# Substitutions in a minibinder against a Fusobacterium LytTR family protein

## Sequences and site

Target, a LytTR family transcriptional regulator DNA-binding domain-containing protein from an unclassified Fusobacterium: MIGVYLDRELEESIFCDDHLEHINMKNKKGLEKNVDVMVIDGKMDYAESQIKFYCNIGIPVMILVEKNINVVMNSSKSKYKIRYLLKNDISGIRKELDCICNRLSKVDTVFVTDCSKVGMLKLDTIDSITYSSIERECNFNLEDGRVFAVKKKFSEIEKIQSYKDFVKIERGTIINLSKIESLNYKDKSIIFRNGQTLYMNKKKLKELEEILFSKYNAVYL

Starting binder, 65 residues: QKEDYDEDDLTFFEIDFEASEDGKTANVAVELKVNGEWYAASRKFPIKKGELNESIKRLRREAVQ

The two are predicted to dock like this:
């Protein structure tokens, strides 16, 4: 998913056909970690704060500039990727975005390791990832009901949100949107296609419903 | 001038930054396009307050040879 912080004319120039899907991030709260790349016009108001925000949450940033390409200072102690491209090079921008999206869409498996083991997990077999503070482990809850546990901090696996329909819905919980069958507001639960259940407050269920509706070409009946 | 390039000739620049687990060093990779030519370089830097941006700019200059 491509996030943008652009004026309308530039947005329309880059996304003039339906080849590249994008979301304008101006009013899309709660979706910031669902984007695979954030495209920011360096001349827009608040561009610098947008750049810092997405870098700090680990989202690659593409900055569009008119002339001089400058190094952006940041205070992040972790990992980031920043690209600078000329704003008037529409074809170059589109080629970079297509390359990013094509590369990410080809990933189907993650190797998850700790000091004692390696799990070779297909992304489409993972229902959710939950953190156990007691065991100090990330639990990969699989569609067959098995759990693959690794001794890792939750922050070390959060980049999985870049490869597929993975969303961090709350602290220590990432869910695979493609594995959700239903949301139950009476029981305050997420029900996966295999029948497994996660419990979640009503506010978070509403946020999740909005995310799911945006993901699908859907209508209410 | 053999080593410096005009920043106006820079049409693409990428920084890939990853800090070590202890936060004392960073692996930095850069890729850039100058006058139609692609250059790349990488280096491990100590993370020192206020010096990182200049270290990255120096790596960018060195990548052009």
């Amino acid at each position: 998913m491509i996030g943008v912080y652009l004026d309308r004319e530039l947005e329309e120039s880059i996304f003039c056909d339906d080849h590249l899907e994008h979301i304008n991030m101006k009013n899309k709260k709660g979706l910031e970690k669902n984007v695979d790349v954030m495209v920011i016009d360096g001349k827009m108001d608040y561009a610098e704060s947008q750049i810092k925000f997405y870098c700090n949450i680990g989202i690659p940033v593409m900055i569009l500039v008119e002339k001089n390409i400058n190094v952006v200072m940041n205070s992040s102690k972790s990992k980031y990727k920043i690209r600078y491209l000329l704003k008037n090079d529409i074809s170059g921008i589109r080629k970079e975005l297509d390359c990013i999206c094509n590369r990410l869409s080809k990933v189907d498996t993650v190797f998850v390791t700790d000091c004692s083991k390696v799990g070779m997990l297909k992304l489409d077999t993972i229902d959710s990832i939950t953190y156990s503070s007691i065991e100090r482990e990330c639990n990969f809850n699989l569609e067959d009901g098995r759990v693959f546990a690794v001794k890792k901090k939750f922050s070390e696996i959060e980049k999985i949100q870049s490869y597929k329909d993975f969303v961090k819905i709350e602290r220590g919980t990432i869910i695979n949107l493609s594995k959700i069958e239903s949301l139950n507001y009476k029981d305050k639960s997420i029900i996966f296609r295999n029948g497994q259940t996660l419990y979640m407050n009503k506010k978070k269920l509403k946020e999740l419903e909005e995310i799911l509706f945006s993901k699908y070409n859907a209508v209410y009946l | 001038q053999k080593e410096d390039y005009d920043e106006d000739d820079l049409t693409f620049f990428e920084i890939d930054f990853e800090a070590s687990e202890d936060g004392k060093t960073a692996n930095v990779a850069v890729e850039l396009k100058v006058n139609g030519e692609w250059y790349a370089a990488s280096r491990k830097f100590p993370i020192k307050k206020g010096e990182l941006n200049e270290s990255i700019k120096r790596l960018r200059r060195e990548a052009v040879q």

The site comprises a target loop from Asn68 to Lys79, the strand from Tyr80 to Leu86, and Glu96 on a helix. The binder's first strand pairs with the target strand through backbone hydrogen bonds from Phe13, Ile15 and Phe17 to target Tyr84, Ile82 and Tyr80, respectively. The binder's helix rests against the target loop around Val71.

All structures and binding outcomes here are computed predictions, and none comes from an assay. Each candidate carries one substitution in the running best, which is initially the starting binder.

## Valine in place of Ile15

With valine in place of Ile15, the predicted interface is far worse than that of the running best. Ile15 lies mid-strand, touching target Val71 while its backbone bonds to Ile82, and the variant has no reliable bound arrangement. Valine suits a strand but is one carbon shorter, so lost nonpolar reach is a possible cause. The substitution is dropped.

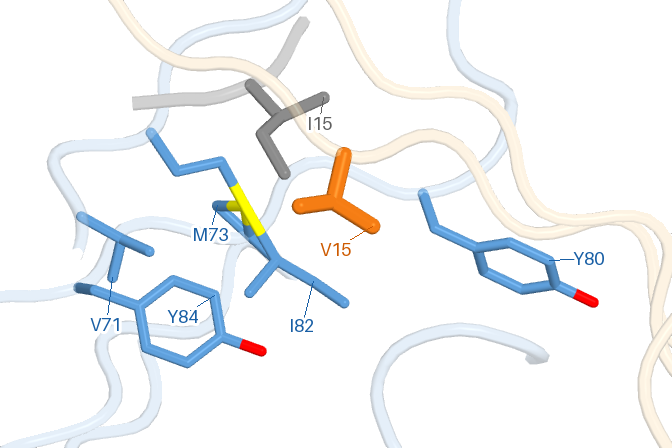
Valine in place of Ile15 near target Val71 and Ile82, with the old side chain gray, the new one orange and target residues blue. These views use one predicted model apiece and draw its polar contacts as dashes; the text goes by what most predictions agree on, which may be fewer bonds.

## Histidine in place of Phe12

The verdict on histidine in place of Phe12 is sharply reduced predicted binding. From the binder strand, Phe12 lies against target Arg83, Leu85 and Glu96, whereas the histidine variant cannot be placed with confidence. A smaller, more polar ring is probably a poor partner for leucine and the aliphatic stems of the two charged residues. Phe12 stays.

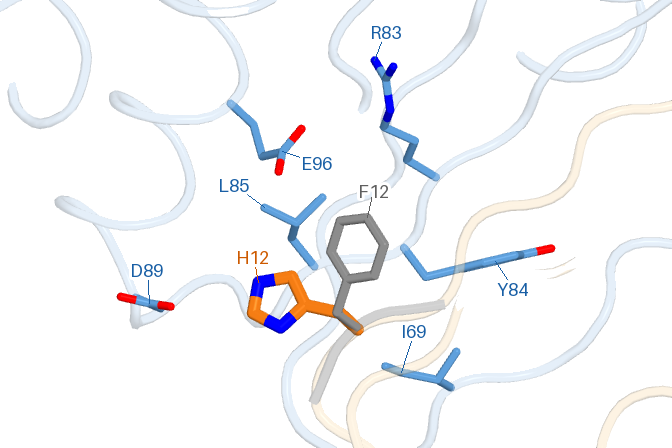
Histidine in place of Phe12, with the variant laid onto the earlier pose beside target Arg83, Leu85 and Glu96.

## Tyrosine in place of Phe12

Predicted binding is severely impaired with tyrosine in place of Phe12. No dependable complex emerges, although the ring that meets target Arg83, Leu85 and Glu96 is preserved. The only addition is a hydroxyl, which suggests that the spot lacks room for it or a partner to offset its burial. The running best is unchanged.

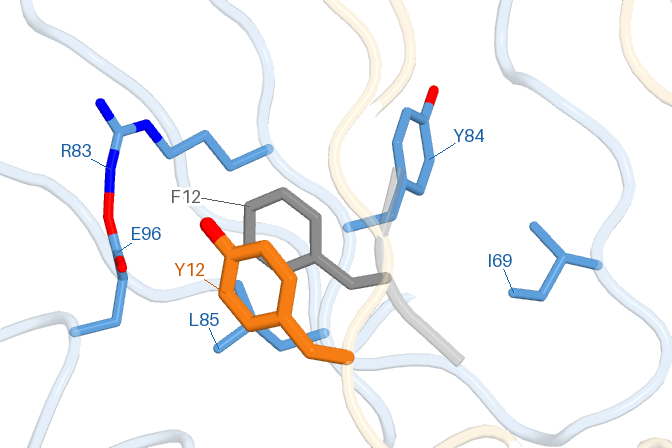
Tyrosine in place of Phe12 near target Arg83, Leu85 and Glu96.

## Lysine in place of Phe12

With lysine in place of Phe12, the candidate is predicted to rank far below the running best. The binder takes a different pose, in which Lys12 forms a salt bridge with target Asp89 and the phenylalanine's three contacts are absent. All three replacements add polarity, so the position appears to need a nonpolar ring, and Phe12 is retained.

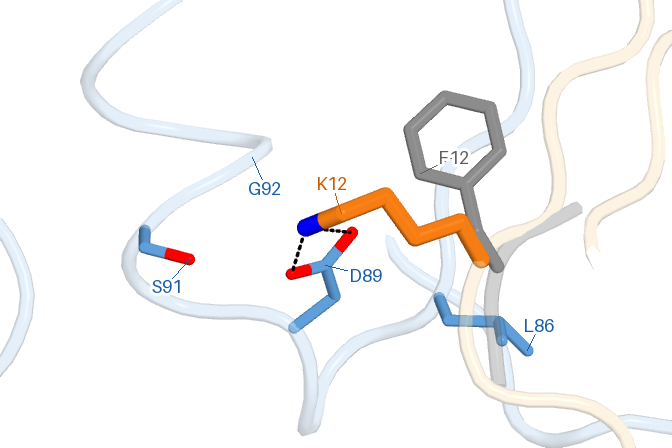
Lysine in place of Phe12, with the old binder laid onto the new pose near target Leu86 and Asp89.

## Glycine in place of Ala19

The modelled interface with glycine in place of Ala19 is about as good as that of the running best. At this end of the strand, glycine keeps the backbone hydrogen bond to target Ser78 but loses alanine's packing against it. Elsewhere, binder Ile15 gains contact with target Ile82, and the salt bridge from binder Asp16 to target Lys81 disappears. The methyl group seems to contribute little on balance, and the candidate is not adopted.

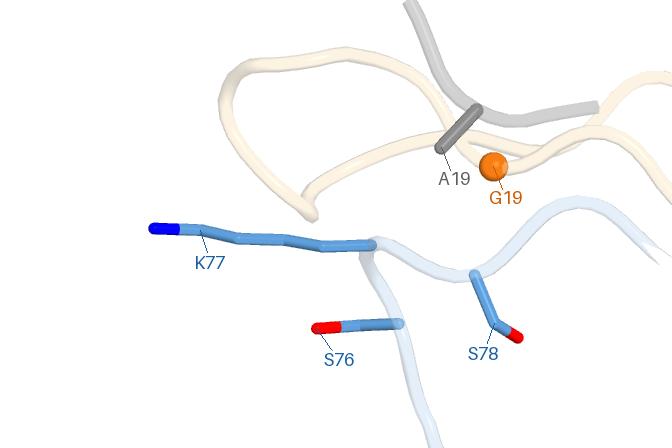
Glycine in place of Ala19 beside target Ser76, Lys77 and Ser78.

## Aspartate in place of Asn53

Aspartate in place of Asn53 reduces predicted binding. On the binder helix, Asn53 touches target Val71 and Met73, while aspartate touches Asn74 instead. Binder Phe13 and Lys57 also lose Val71, and Ala19 no longer packs against target Ser78. A negative charge is plausibly harder to accommodate beside two hydrophobic side chains than a neutral amide, so Asn53 remains.

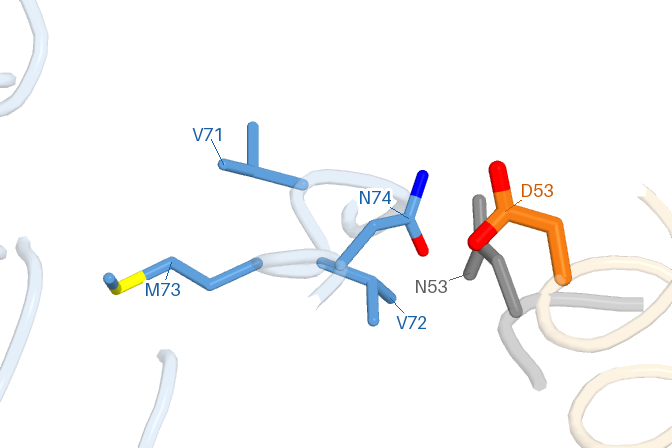
Aspartate in place of Asn53 near target Val71, Met73 and Asn74.

## Lysine in place of Glu18

The variant with lysine in place of Glu18 is heavily impaired in predicted binding. Glu18, on the binder strand, lies against target Lys79 without forming a salt bridge, and the variant finds no convincing pose. The charge reversal may cause repulsion from this lysine-rich stretch of the target. Glu18 is kept.

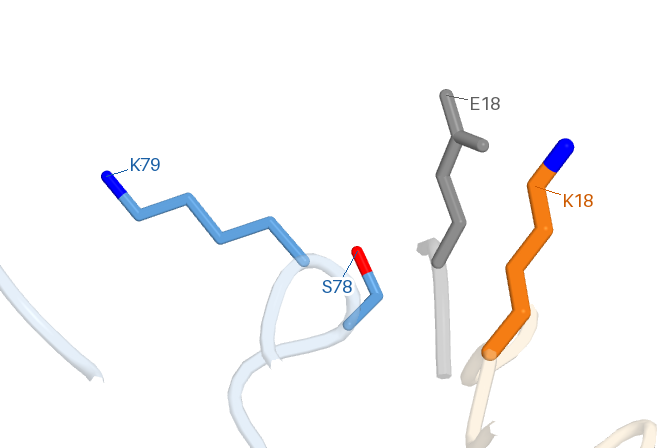
Lysine in place of Glu18 beside target Ser78 and Lys79.

## Phenylalanine in place of Leu10

Phenylalanine in place of Leu10 puts the candidate far below the running best in predicted binding. Leu10, in the loop preceding the binder strand, contacts target Ile69, whereas the ring meets target Val65 and Tyr84. Binder Phe13 also loses Ile69, and binder Lys57 loses target Val71. The bulkier side chain appears to unsettle neighbouring packing, and it is not carried forward.

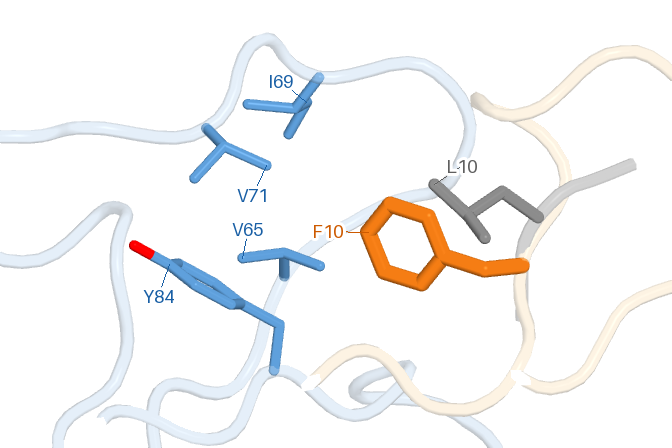
Phenylalanine in place of Leu10 among target Val65, Ile69, Val71 and Tyr84.

## Proline in place of Ala19

With proline in place of Ala19, the predicted interface is better than that of the running best. Proline, which has no amide hydrogen, gives up the backbone bond to target Ser78 but packs against both Ser78 and Lys79. Binder Asn53 also gains a hydrogen bond to the backbone of target Val71. The ring may fit the target loop more fully while stiffening the end of the strand. This candidate becomes the running best.

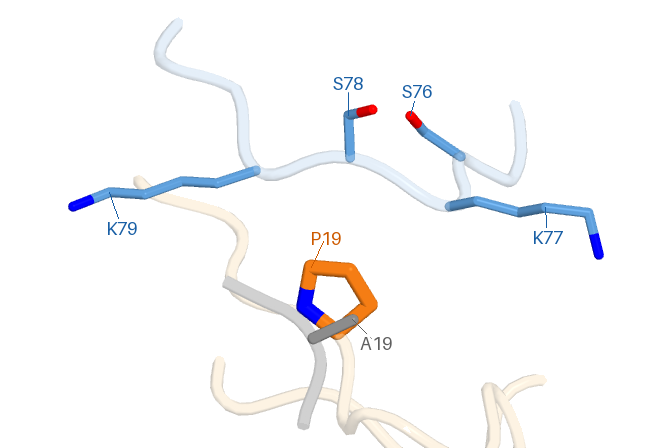
Proline in place of Ala19 beside target Lys77, Ser78 and Lys79.

## Tryptophan in place of Leu52

The verdict on tryptophan in place of Leu52 is improved predicted binding. From the binder helix, Leu52 touches only target Asn74. Tryptophan keeps that contact, adds Ser75 and forms a hydrogen bond to the backbone of Met73. An indole offers both a broad face and an NH donor, which probably suits a loop with accessible backbone.

The gain comes although binder Asn53 loses its bond and packing with target Val71, and binder Asp16 its salt bridge with target Lys81. The running best now carries Pro19 and Trp52.

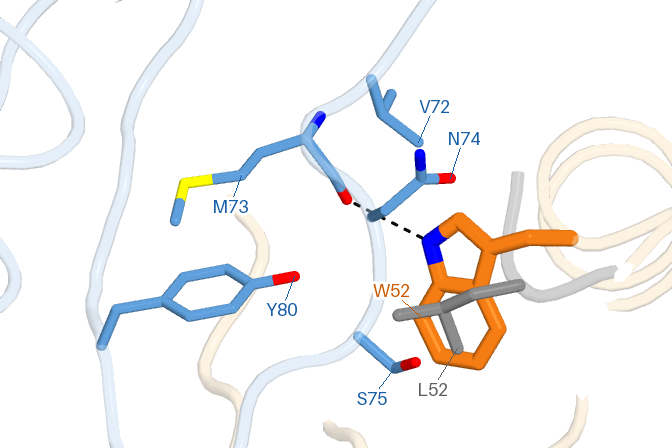
Tryptophan in place of Leu52 beside target Met73, Asn74 and Ser75.

## Valine in place of Phe17

Predicted binding is impaired with valine in place of Phe17. In the running best, this strand residue covers target Ser75, Ser76 and Tyr80. Valine preserves the packing and backbone bond with Tyr80 but loses both serines, apparently because it is too short to reach the loop. Phe17 stays.

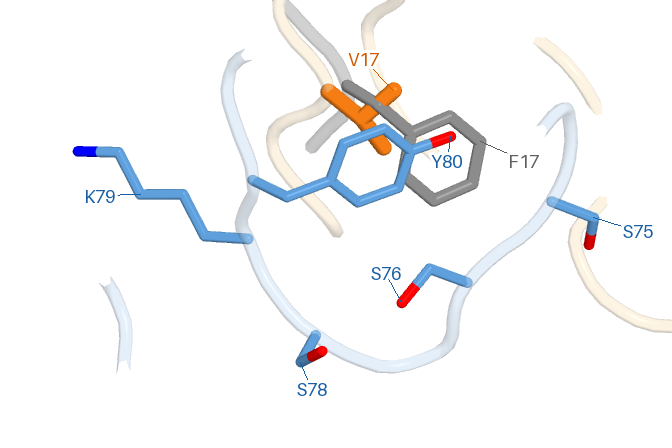
Valine in place of Phe17 near target Ser75, Ser76 and Tyr80.

## Glutamine in place of Glu14

With glutamine in place of Glu14, the candidate is predicted to rank far below the running best. Glu14 extends from the binder strand to form salt bridges with target Lys81 and Arg83, and the variant has no trustworthy pose. Glutamine is nearly the same size but neutral, which points to the negative charge as the feature that matters. The substitution is discarded.

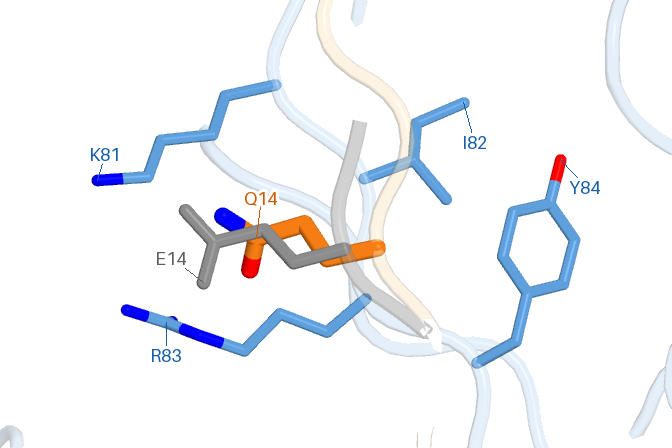
Glutamine in place of Glu14, with the variant laid onto the earlier pose beside target Lys81 and Arg83.

## Tyrosine in place of Phe17

The computed interface with tyrosine in place of Phe17 is worse than that of the running best. Tyrosine retains the phenylalanine's contacts, adds target Met73 and bonds to the backbone of target Ser76. Binder Glu18 gains contact with target Lys79, and binder Asn53 regains its bond to target Val71.

However, binder Trp52 loses its bond to target Met73, Glu14 its salt bridge with target Lys81, and Phe12 its contact with target Glu96. Accommodating the hydroxyl may cost more elsewhere than it earns locally, and Phe17 is retained.

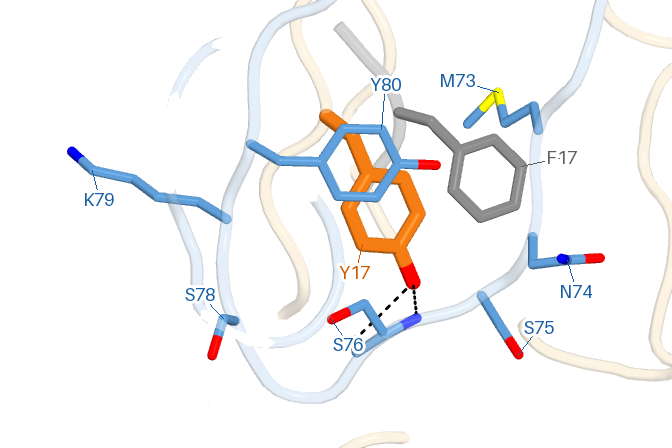
Tyrosine in place of Phe17 among target Met73, Ser75, Ser76 and Tyr80.

## Threonine in place of Pro19

Threonine in place of Pro19 greatly reduces predicted binding. In the running best, proline spans target Lys77, Ser78 and Lys79, while threonine touches only Ser78, although it restores the backbone bond and adds another hydrogen bond there. Binder Ile15 and Ile56 gain target Met73, and Glu18 gains target Lys79. However, binder Trp52 loses its Met73 bond and Asn74 contact, and Phe17 loses target Ser75.

Alanine, glycine and threonine all bond to Ser78, so proline's shape and rigidity seem more valuable than that bond. Pro19 remains.

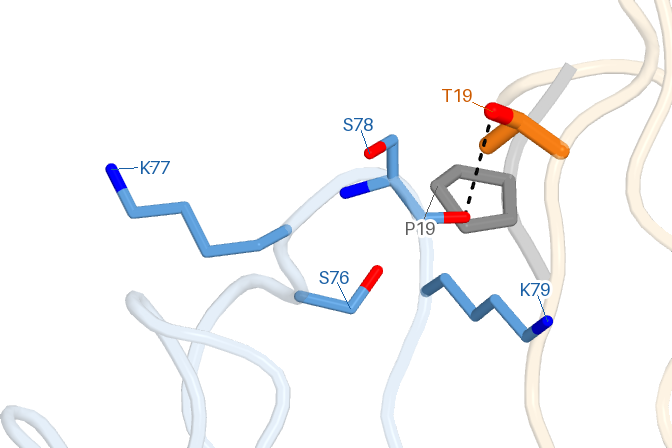
Threonine in place of Pro19 beside target Lys77, Ser78 and Lys79.

## Proline in place of Ile47

The variant with proline in place of Ile47 is impaired in predicted binding. Ile47 sits in a binder loop and only grazes target Ser75 and Ser76, and proline makes no consistent target contact. So small a difference does not readily explain the result, though an effect on the binder's own loop is possible. Ile47 is kept.

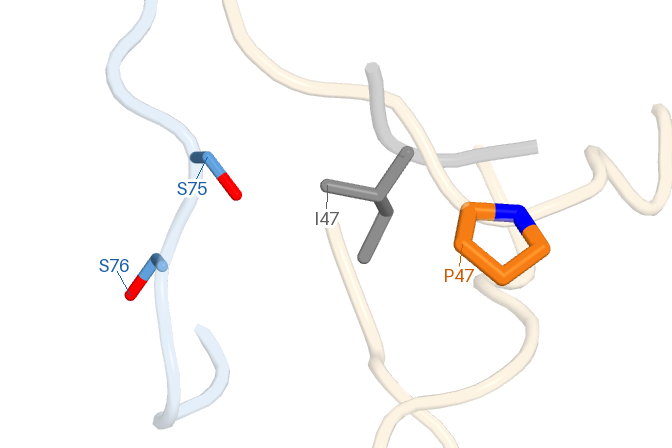
Proline in place of Ile47 near target Ser75 and Ser76.

## Proline in place of Glu14

With proline in place of Glu14, predicted binding falls far below that of the running best. The variant cannot be confidently positioned on the target. Like glutamine, proline removes the charge that pairs with target Lys81 and Arg83, and it may also distort the strand between binder Phe13 and Ile15, whose backbones both bond to the target. The running best stands.

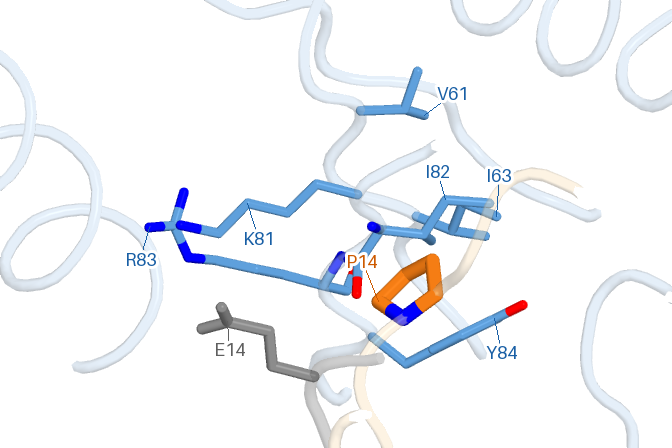
Proline in place of Glu14, with the variant laid onto the earlier pose near target Lys81, Ile82 and Arg83.

## Phenylalanine in place of Leu10, with Pro19 and Trp52

In this background, phenylalanine in place of Leu10 gives a predicted interface far worse than that of the running best. The ring keeps leucine's contact with target Ile69 and adds Val65 and Tyr84. Binder Asp9 gains a salt bridge with target Lys67, while binder Phe17 and Glu18 gain target Met73 and Lys79, respectively.

Against this, binder Thr11 loses target Leu86, and Trp52 loses its bond to target Met73 and contact with Ser75. In both backgrounds, the larger residue seems to disturb the fit beyond its own position, so Leu10 stays.

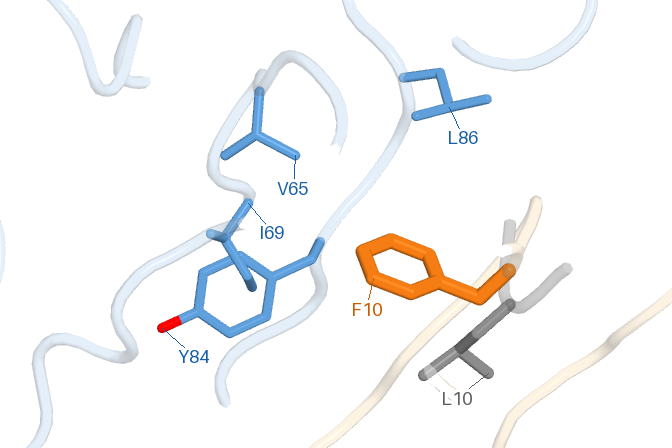
Phenylalanine in place of Leu10 among target Val65, Ile69, Tyr84 and Leu86.

## The resulting design

The overall best carries proline in place of Ala19 and tryptophan in place of Leu52. It is predicted to bind better than the starting binder, and its interface is modelled with confidence.

Final sequence: QKEDYDEDDLTFFEIDFEPSEDGKTANVAVELKVNGEWYAASRKFPIKKGEWNESIKRLRREAVQ

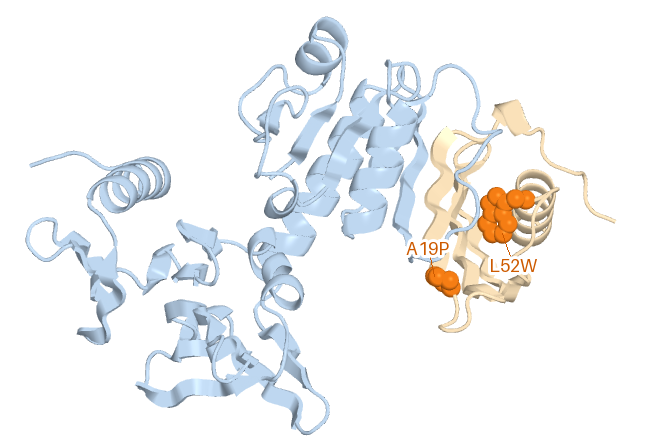
The whole final complex, with the target pale blue, the binder pale orange and the substituted Pro19 and Trp52 side chains as orange spheres.

## What the target wants from a binder

The predictions favor a binder strand that pairs with target Tyr80, Ile82 and Tyr84 through the backbone of positions 17, 15 and 13. Along it, they favor phenylalanine at 12 against target Arg83, Leu85 and Glu96, a negative charge at 14 for target Lys81 and Arg83, and isoleucine over valine at 15.

Against the target loop, they favor leucine at 10 beside Ile69, phenylalanine at 17 reaching Ser75 and Ser76, proline at 19 across Lys77 to Lys79, and tryptophan at 52 bonding to the Met73 backbone.

They disfavor polar groups at 12, a neutral residue at 14, lysine at 18, aspartate at 53, phenylalanine at 10, valine or tyrosine at 17, threonine at 19 and proline at 47. Several candidates add contacts yet have weaker predicted binding, so a new contact is best judged together with what the rest of the interface loses.